The starting design was a 91-residue minibinder that laid its second and third helices against a Nudix hydrolase domain-containing protein from Enterococcus. All structures and rankings here, and thus all judgments about binding, were computed rather than measured.

Target sequence: MLNKKRVAGTVILTLHDGTKKFLLHKEGDNVKLLTVELSEEQTGLASALQLLKERVHLDVTTIELVELTSGYENNQKVPLFVFEMVEDEWSNQLPSEFHWGNTSSFQHTIQQFKIEGLPYF

Starting binder sequence: MSIFFLASLLLYFFLRRLVEKAEGENEENVLVLRQLLNLFGKIRARFKEQFEQAKSEEEKRKVLRHFENAMEEMMFQMIKQIRKMDEEKNQ

On binder helix 2, L31, V32 and L36 rested against a target helix bearing L45, A46 and L49. Binder Q35, L39, K42 and R46 followed the target's I63 to L68 segment, mostly strand. On binder helix 3, V63 and H66 met the target's E116 to P119 loop, E73 lay against target L68 and P79, and Q77, K80 and Q81 gathered around target T43 to L45.

Each round mutated the incumbent, the highest-ranked binder up to that point, and was compared with it.

## Round 1

R65->N + Q77->S + Q81->R ranked far lower, and the variant could not be placed reliably on the target. Binder Q77 had hydrogen-bonded to the backbone of target G44 and L45, and binder Q81 to target T43, while binder R65 only grazed target E116. Serine may have been too short to replace Q77, but the three mutations could not be separated.

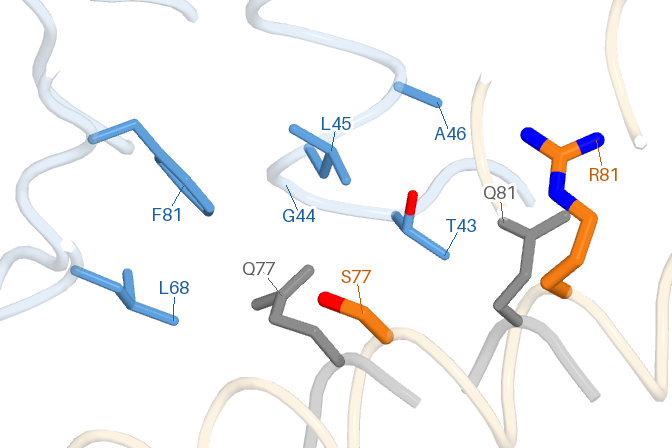
Q77->S and Q81->R near target T43, G44, L45 and F81, with old side chains gray, new ones orange and target residues blue. Here and below, any dashes link polar atoms that lie close in one sampled model; the text follows the consensus of the predictions, so the two can differ.

## Round 2

V32->L + E73->F also ranked far lower. Binder L32 kept its contacts with target L45 and A46 and added L49. Binder F73 touched target L68 and T69 but not P79, and binder H66 lost its hold on target E67 and P119. The rigid ring may have shifted helix 3, although the larger leucine could also have contributed.

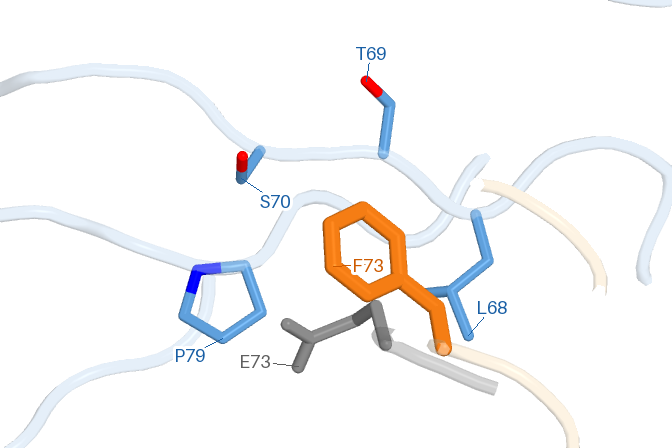
E73->F beside target L68, T69, S70 and P79.

## Round 3

K42->M + A70->F + Q77->Y fell far below the incumbent, with no trustworthy binding arrangement. Methionine could not reproduce the salt bridge from binder K42 to target E64. Aromatic rings replaced both a small alanine near target L68 and the glutamine that bonded to the target backbone, so crowding was a plausible cause.

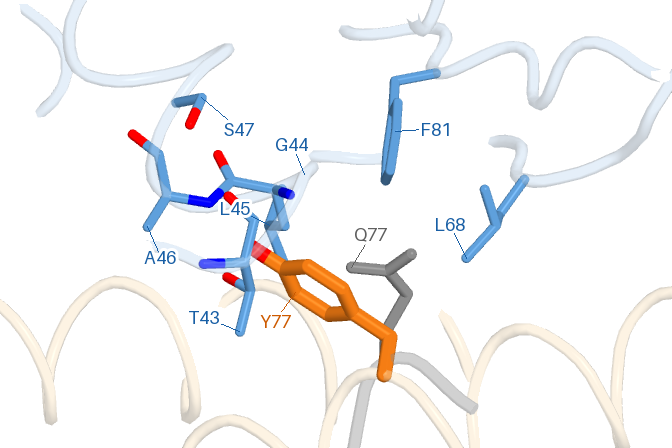
Q77->Y, with the variant laid onto the incumbent's pose, near target G44, L45, L68 and F81.

## Round 4

Q77->L alone ranked far lower. Leucine made no hydrogen bonds to target G44 and L45 and only brushed target L68 and F81. Binder H66 and Q81 lost contacts too, and new ones from binder L31 and Q35 did not compensate. Despite its hydrophobic neighbours, position 77 appeared to need a polar tip.

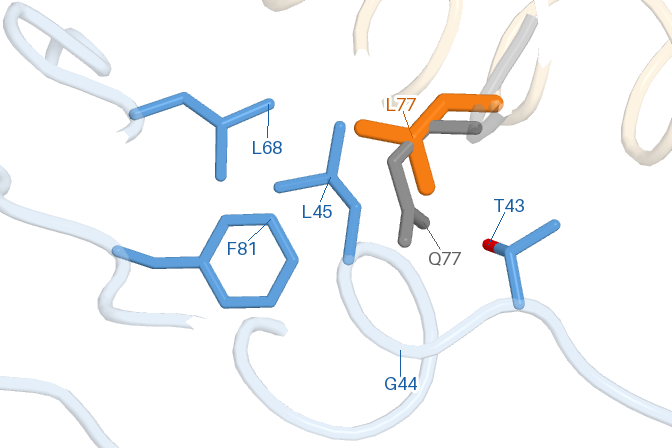
Q77->L among target G44, L45, L68 and F81.

## Round 5

Q77->E ranked higher and became the incumbent. Glutamate kept the hydrogen bonds to the backbone of target G44 and L45, still lay against target F81, and fitted more closely against G44, although binder Q81 lost its hydrogen bond to target T43.

Target G44 and L45 begin a helix, where backbone NH groups lack partners and the helix dipole is positive. A carboxylate with glutamine's reach suits such a site, which probably explained the gain.

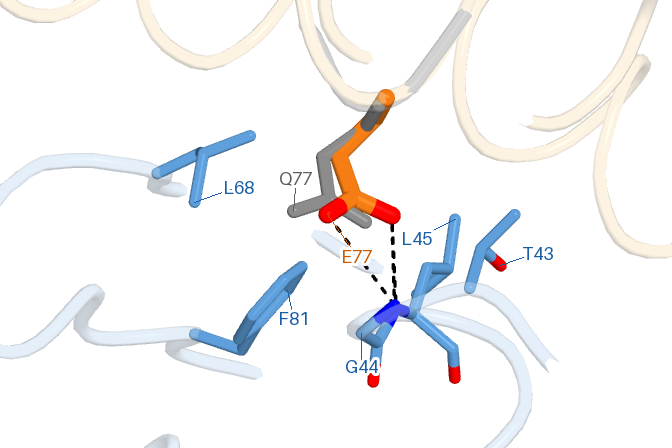
Q77->E beside target T43, G44, L45 and F81.

## Round 6

Reversing the charge with E77->K gave a far lower rank and no dependable model of the complex. Lysine cannot accept hydrogen bonds from backbone NH groups, and its positive charge would oppose the start of the target helix. This supported the reading that position 77 capped that helix.

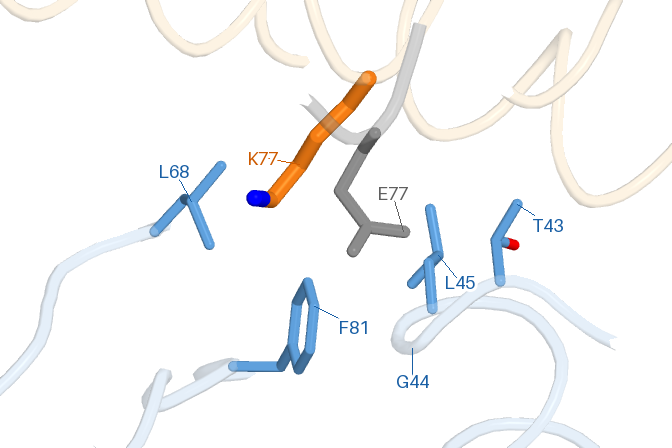
E77->K near target G44, L45 and F81.

## Round 7

Q35->E + L39->Q ranked far lower, leaving the binder's placement uncertain. Binder Q35 had hydrogen-bonded to the backbone of target I63 and L65, and binder L39 had covered target L65 through L68. An amide can both donate and accept hydrogen bonds along a strand edge, whereas a carboxylate only accepts. That loss, or the polar replacement for leucine, could have been responsible.

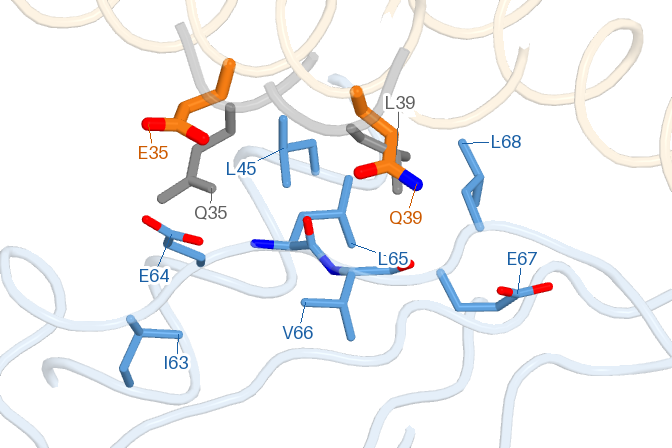
Q35->E and L39->Q along target I63 to L68.

## Round 8

With R46->H, the design dropped far below the incumbent. Binder R46 had formed a salt bridge with target E67, bonded to the backbone of target V66 and leaned on target Y120. The shorter, largely neutral histidine kept only a faint contact with Y120, and binder H66 lost contacts as well. A new salt bridge from binder E28 to target K53 did not offset this, suggesting that arginine's reach and charge mattered.

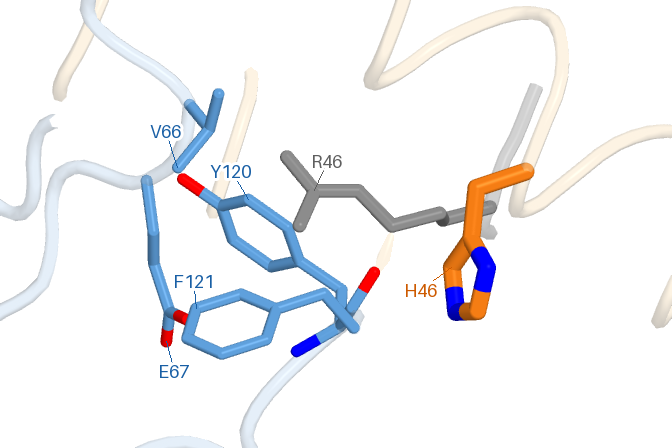
R46->H near target V66, E67 and Y120.

## Round 9

L36->Y + N38->L + Q50->K + E77->D ranked lower, though less severely. Binder Y36 still touched target L45, and binder L38 settled against target E64, but binder K50 lost glutamine's light contact with target L118 and Y120. Binder D77 preserved the helix-capping hydrogen bonds while losing target F81. Its shorter reach may have been a cost, but it was not tested alone.

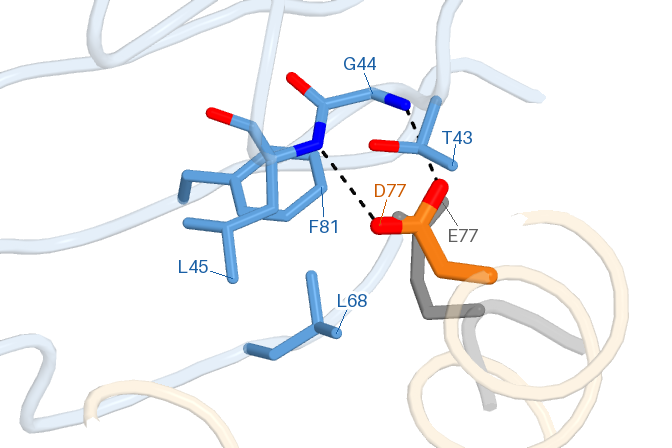
E77->D near target G44, L45 and F81.

## Round 10

L31->V + E77->L ranked far lower and yielded no credible docked structure. Valine shortened the binder side chain that had reached target L49, and leucine removed the carboxylate facing target G44 and L45. Round 4 suggested that leucine at 77 could account for the drop by itself, so little was learned about valine.

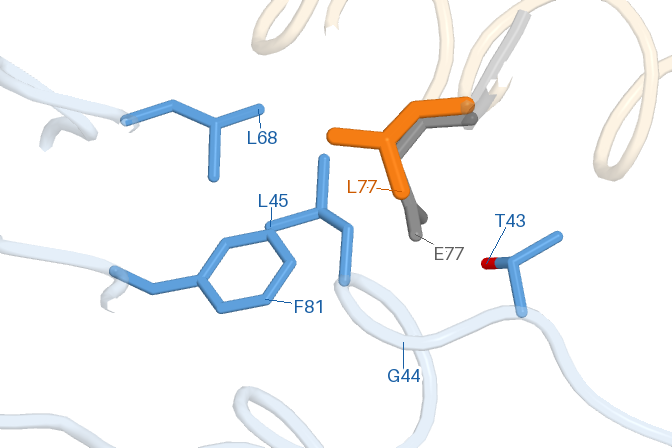
E77->L, with the variant laid onto the incumbent's pose, near target G44, L45 and F81.

## Round 11

E73->M + K84->I ranked higher, and both mutations were carried forward. Binder M73 occupied the same patch as glutamate had, against target L68, T69, S70 and P79, presumably sparing a charge from partial burial. Binder I84 rested on target Q42, where lysine had only skimmed target E41. Binder Q81 regained its hydrogen bond to target T43, while binder N69 lost its bonds to target T69 and S70. Either mutation might have supplied the gain.

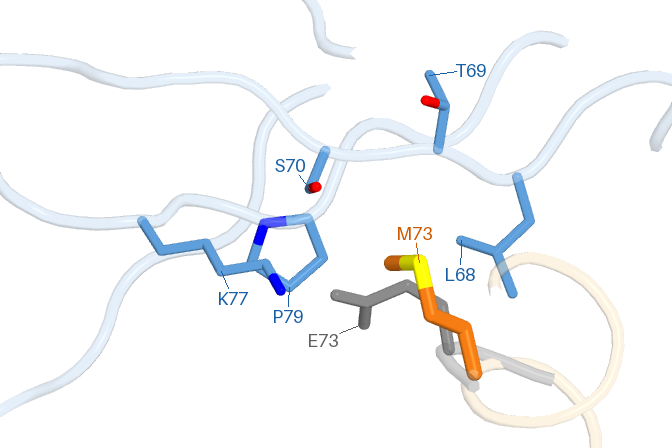
E73->M against target L68, T69, S70 and P79.

## Round 12

K42->I + H66->Y + M74->I ranked higher again, giving a new incumbent. Binder I42 stayed against target V66 but gave up the salt bridge to target E64, which instead accepted a hydrogen bond from binder N38. Binder Y66 bonded to target E67, whereas histidine had been lying against target G117 and L118. Binder I74 remained marginal near target L68, and binder E28 paired with target K53. The credit could not be divided, but the K42 salt bridge was evidently dispensable here.

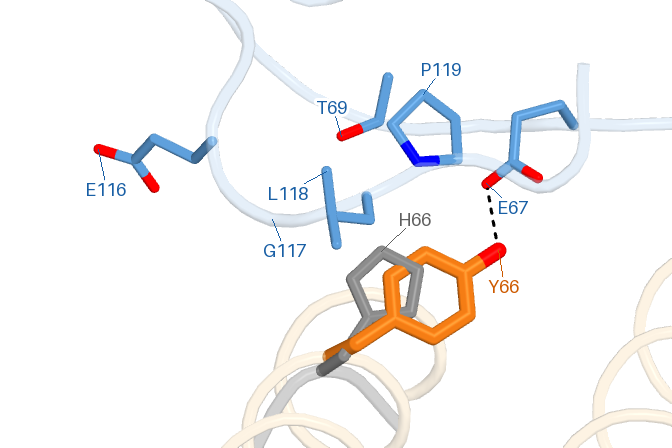
H66->Y near target E67, G117 and L118.

## Round 13

A70->I ranked about level with the incumbent and was not kept. Isoleucine made only glancing contacts with target E67 and L68. Binder Y66 gained target G117 but lost its hydrogen bond to E67, and binder I42 and R46 lost their contacts with target V66. The extra bulk seemed to rearrange the interface without improving it.

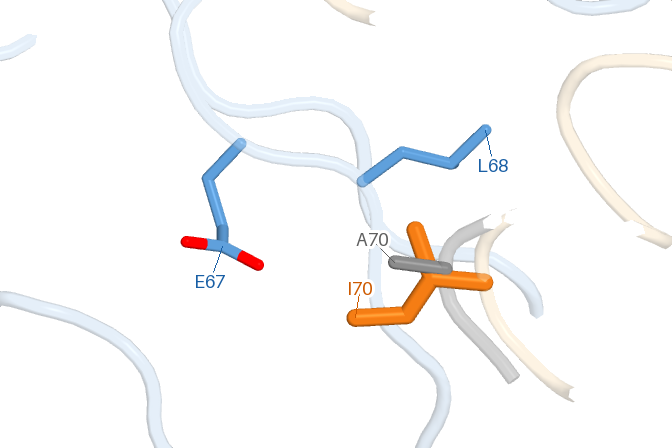
A70->I beside target E67 and L68.

## Round 14

Y66->R + M73->T + E77->R + K80->V ranked far lower, and no convincing complex emerged. Every replaced binder residue had been in contact: Y66 with target E67, M73 with the patch around target L68, E77 with the start of the target helix, and K80 with target T43 and the backbone of Q42. Arginine at 77 echoed the charge reversal of round 6, a likely contributor among several.

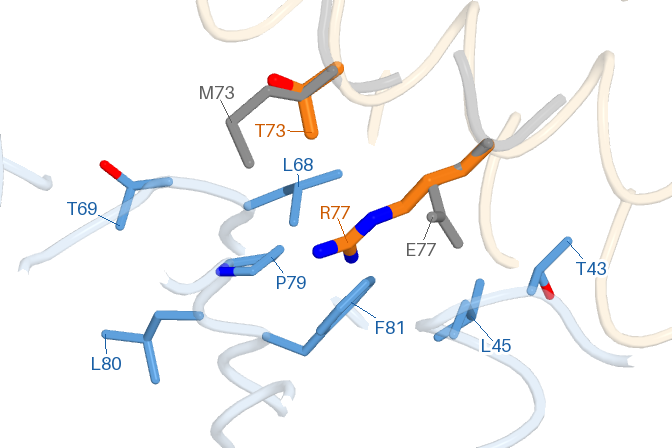
E77->R and M73->T, with the variant laid onto the incumbent's pose, near target L45, L68, P79 and F81.

## Round 15

L31->F + Q50->R + N69->K + M71->L ranked higher and replaced the incumbent. Binder F31 sat firmly on target L49, which leucine had by then only grazed. Binder R50 reached target L118 and hydrogen-bonded to the backbone of L118 and P119, where glutamine had no stable contact. Binder F47 also met target L118, and binder Y66 moved from target E67 to E116 and G117. Since binder K69 and L71 made no lasting target contact, F31 and R50 were the likelier contributors, though neither was isolated.

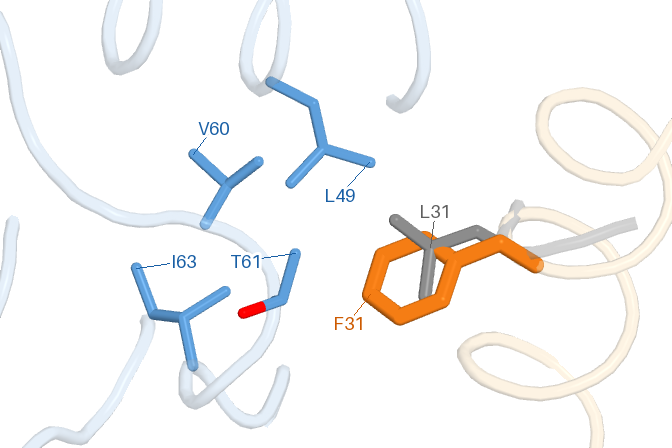
L31->F near target L49, V60 and I63.

## Round 16

Q35->E + R46->H + Y66->D ranked far lower, with the binding geometry unresolved. The mutations removed the binder's amide at the target strand, its arginine partner for target E67 and its ring against target E116 to L118. They also added negative charge near an acidic surface, which probably caused repulsion. R46->H had already been costly alone.

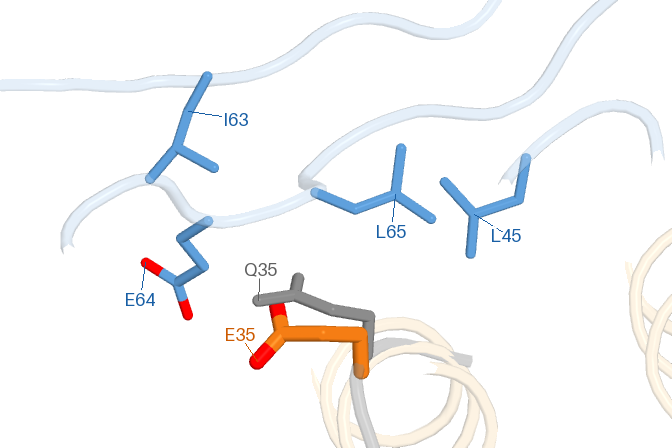
Q35->E, with the variant laid onto the incumbent's pose, beside target I63, E64 and L65.

## Round 17

I43->Y + Y66->S + Q81->H ranked far lower. Binder Y43 added hydrogen bonds to target E67 and the backbone of L68, where isoleucine had made little contact. However, binder S66 kept only target L118 from the loop that tyrosine had covered, and binder H81 touched target T43 without bonding to it. Binder V32, R50 and M73 also lost contacts, so the new bonds may have come at the expense of the wider fit.

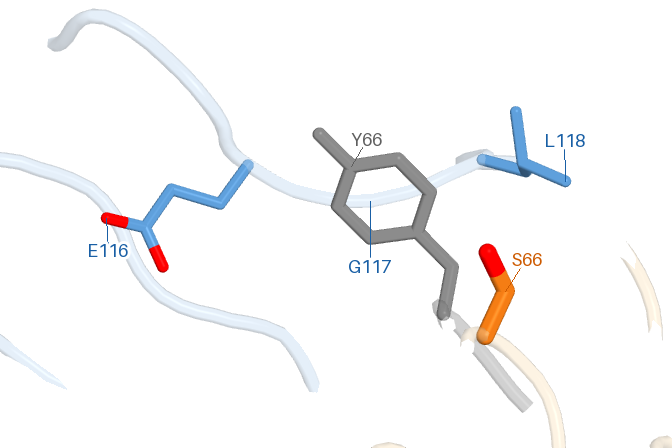
Y66->S beside target E116, G117 and L118.

## What the target favors

The round 15 design was the best overall. It ranked far higher than the start, with a confidently predicted interface, and carried L31->F + K42->I + Q50->R + H66->Y + N69->K + M71->L + E73->M + M74->I + Q77->E + K84->I.

Final binder sequence: MSIFFLASLLLYFFLRRLVEKAEGENEENVFVLRQLLNLFGIIRARFKERFEQAKSEEEKRKVLRYFEKALEMIMFEMIKQIRIMDEEKNQ

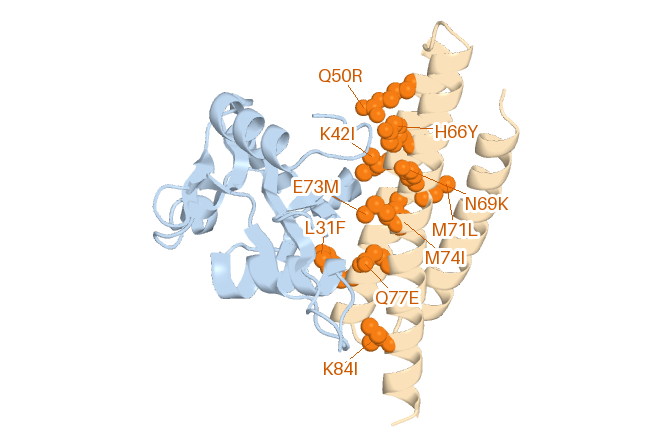
The whole final complex, with the target pale blue, the binder pale orange and side chains that differ from the start as orange spheres.

The predictions most clearly favored glutamate at binder position 77, capping the target helix at G44 and L45, and arginine at 46, reaching target V66 and E67. Both preferences rested on single mutations.

Other preferences were inferred from contacts and combined mutations. Hydrophobic binder residues at 31, 32 and 36 suited target L45, A46 and L49, while binder Q35 and L39 supplied an amide and a nonpolar surface to the target strand. Binder F47, R50 and Y66 enclosed the loop around target L118, and a flexible, nonpolar methionine at 73 fitted against target L68 and P79. Binder K80, Q81 and I84 completed the interface at target Q42 and T43.

Above all, the predictions argued against a hydrophobic or positive residue at binder position 77 and against histidine at 46. More tentatively, they disfavored glutamate at 35, a polar residue at 39, a small residue at 66 and a rigid ring at 73.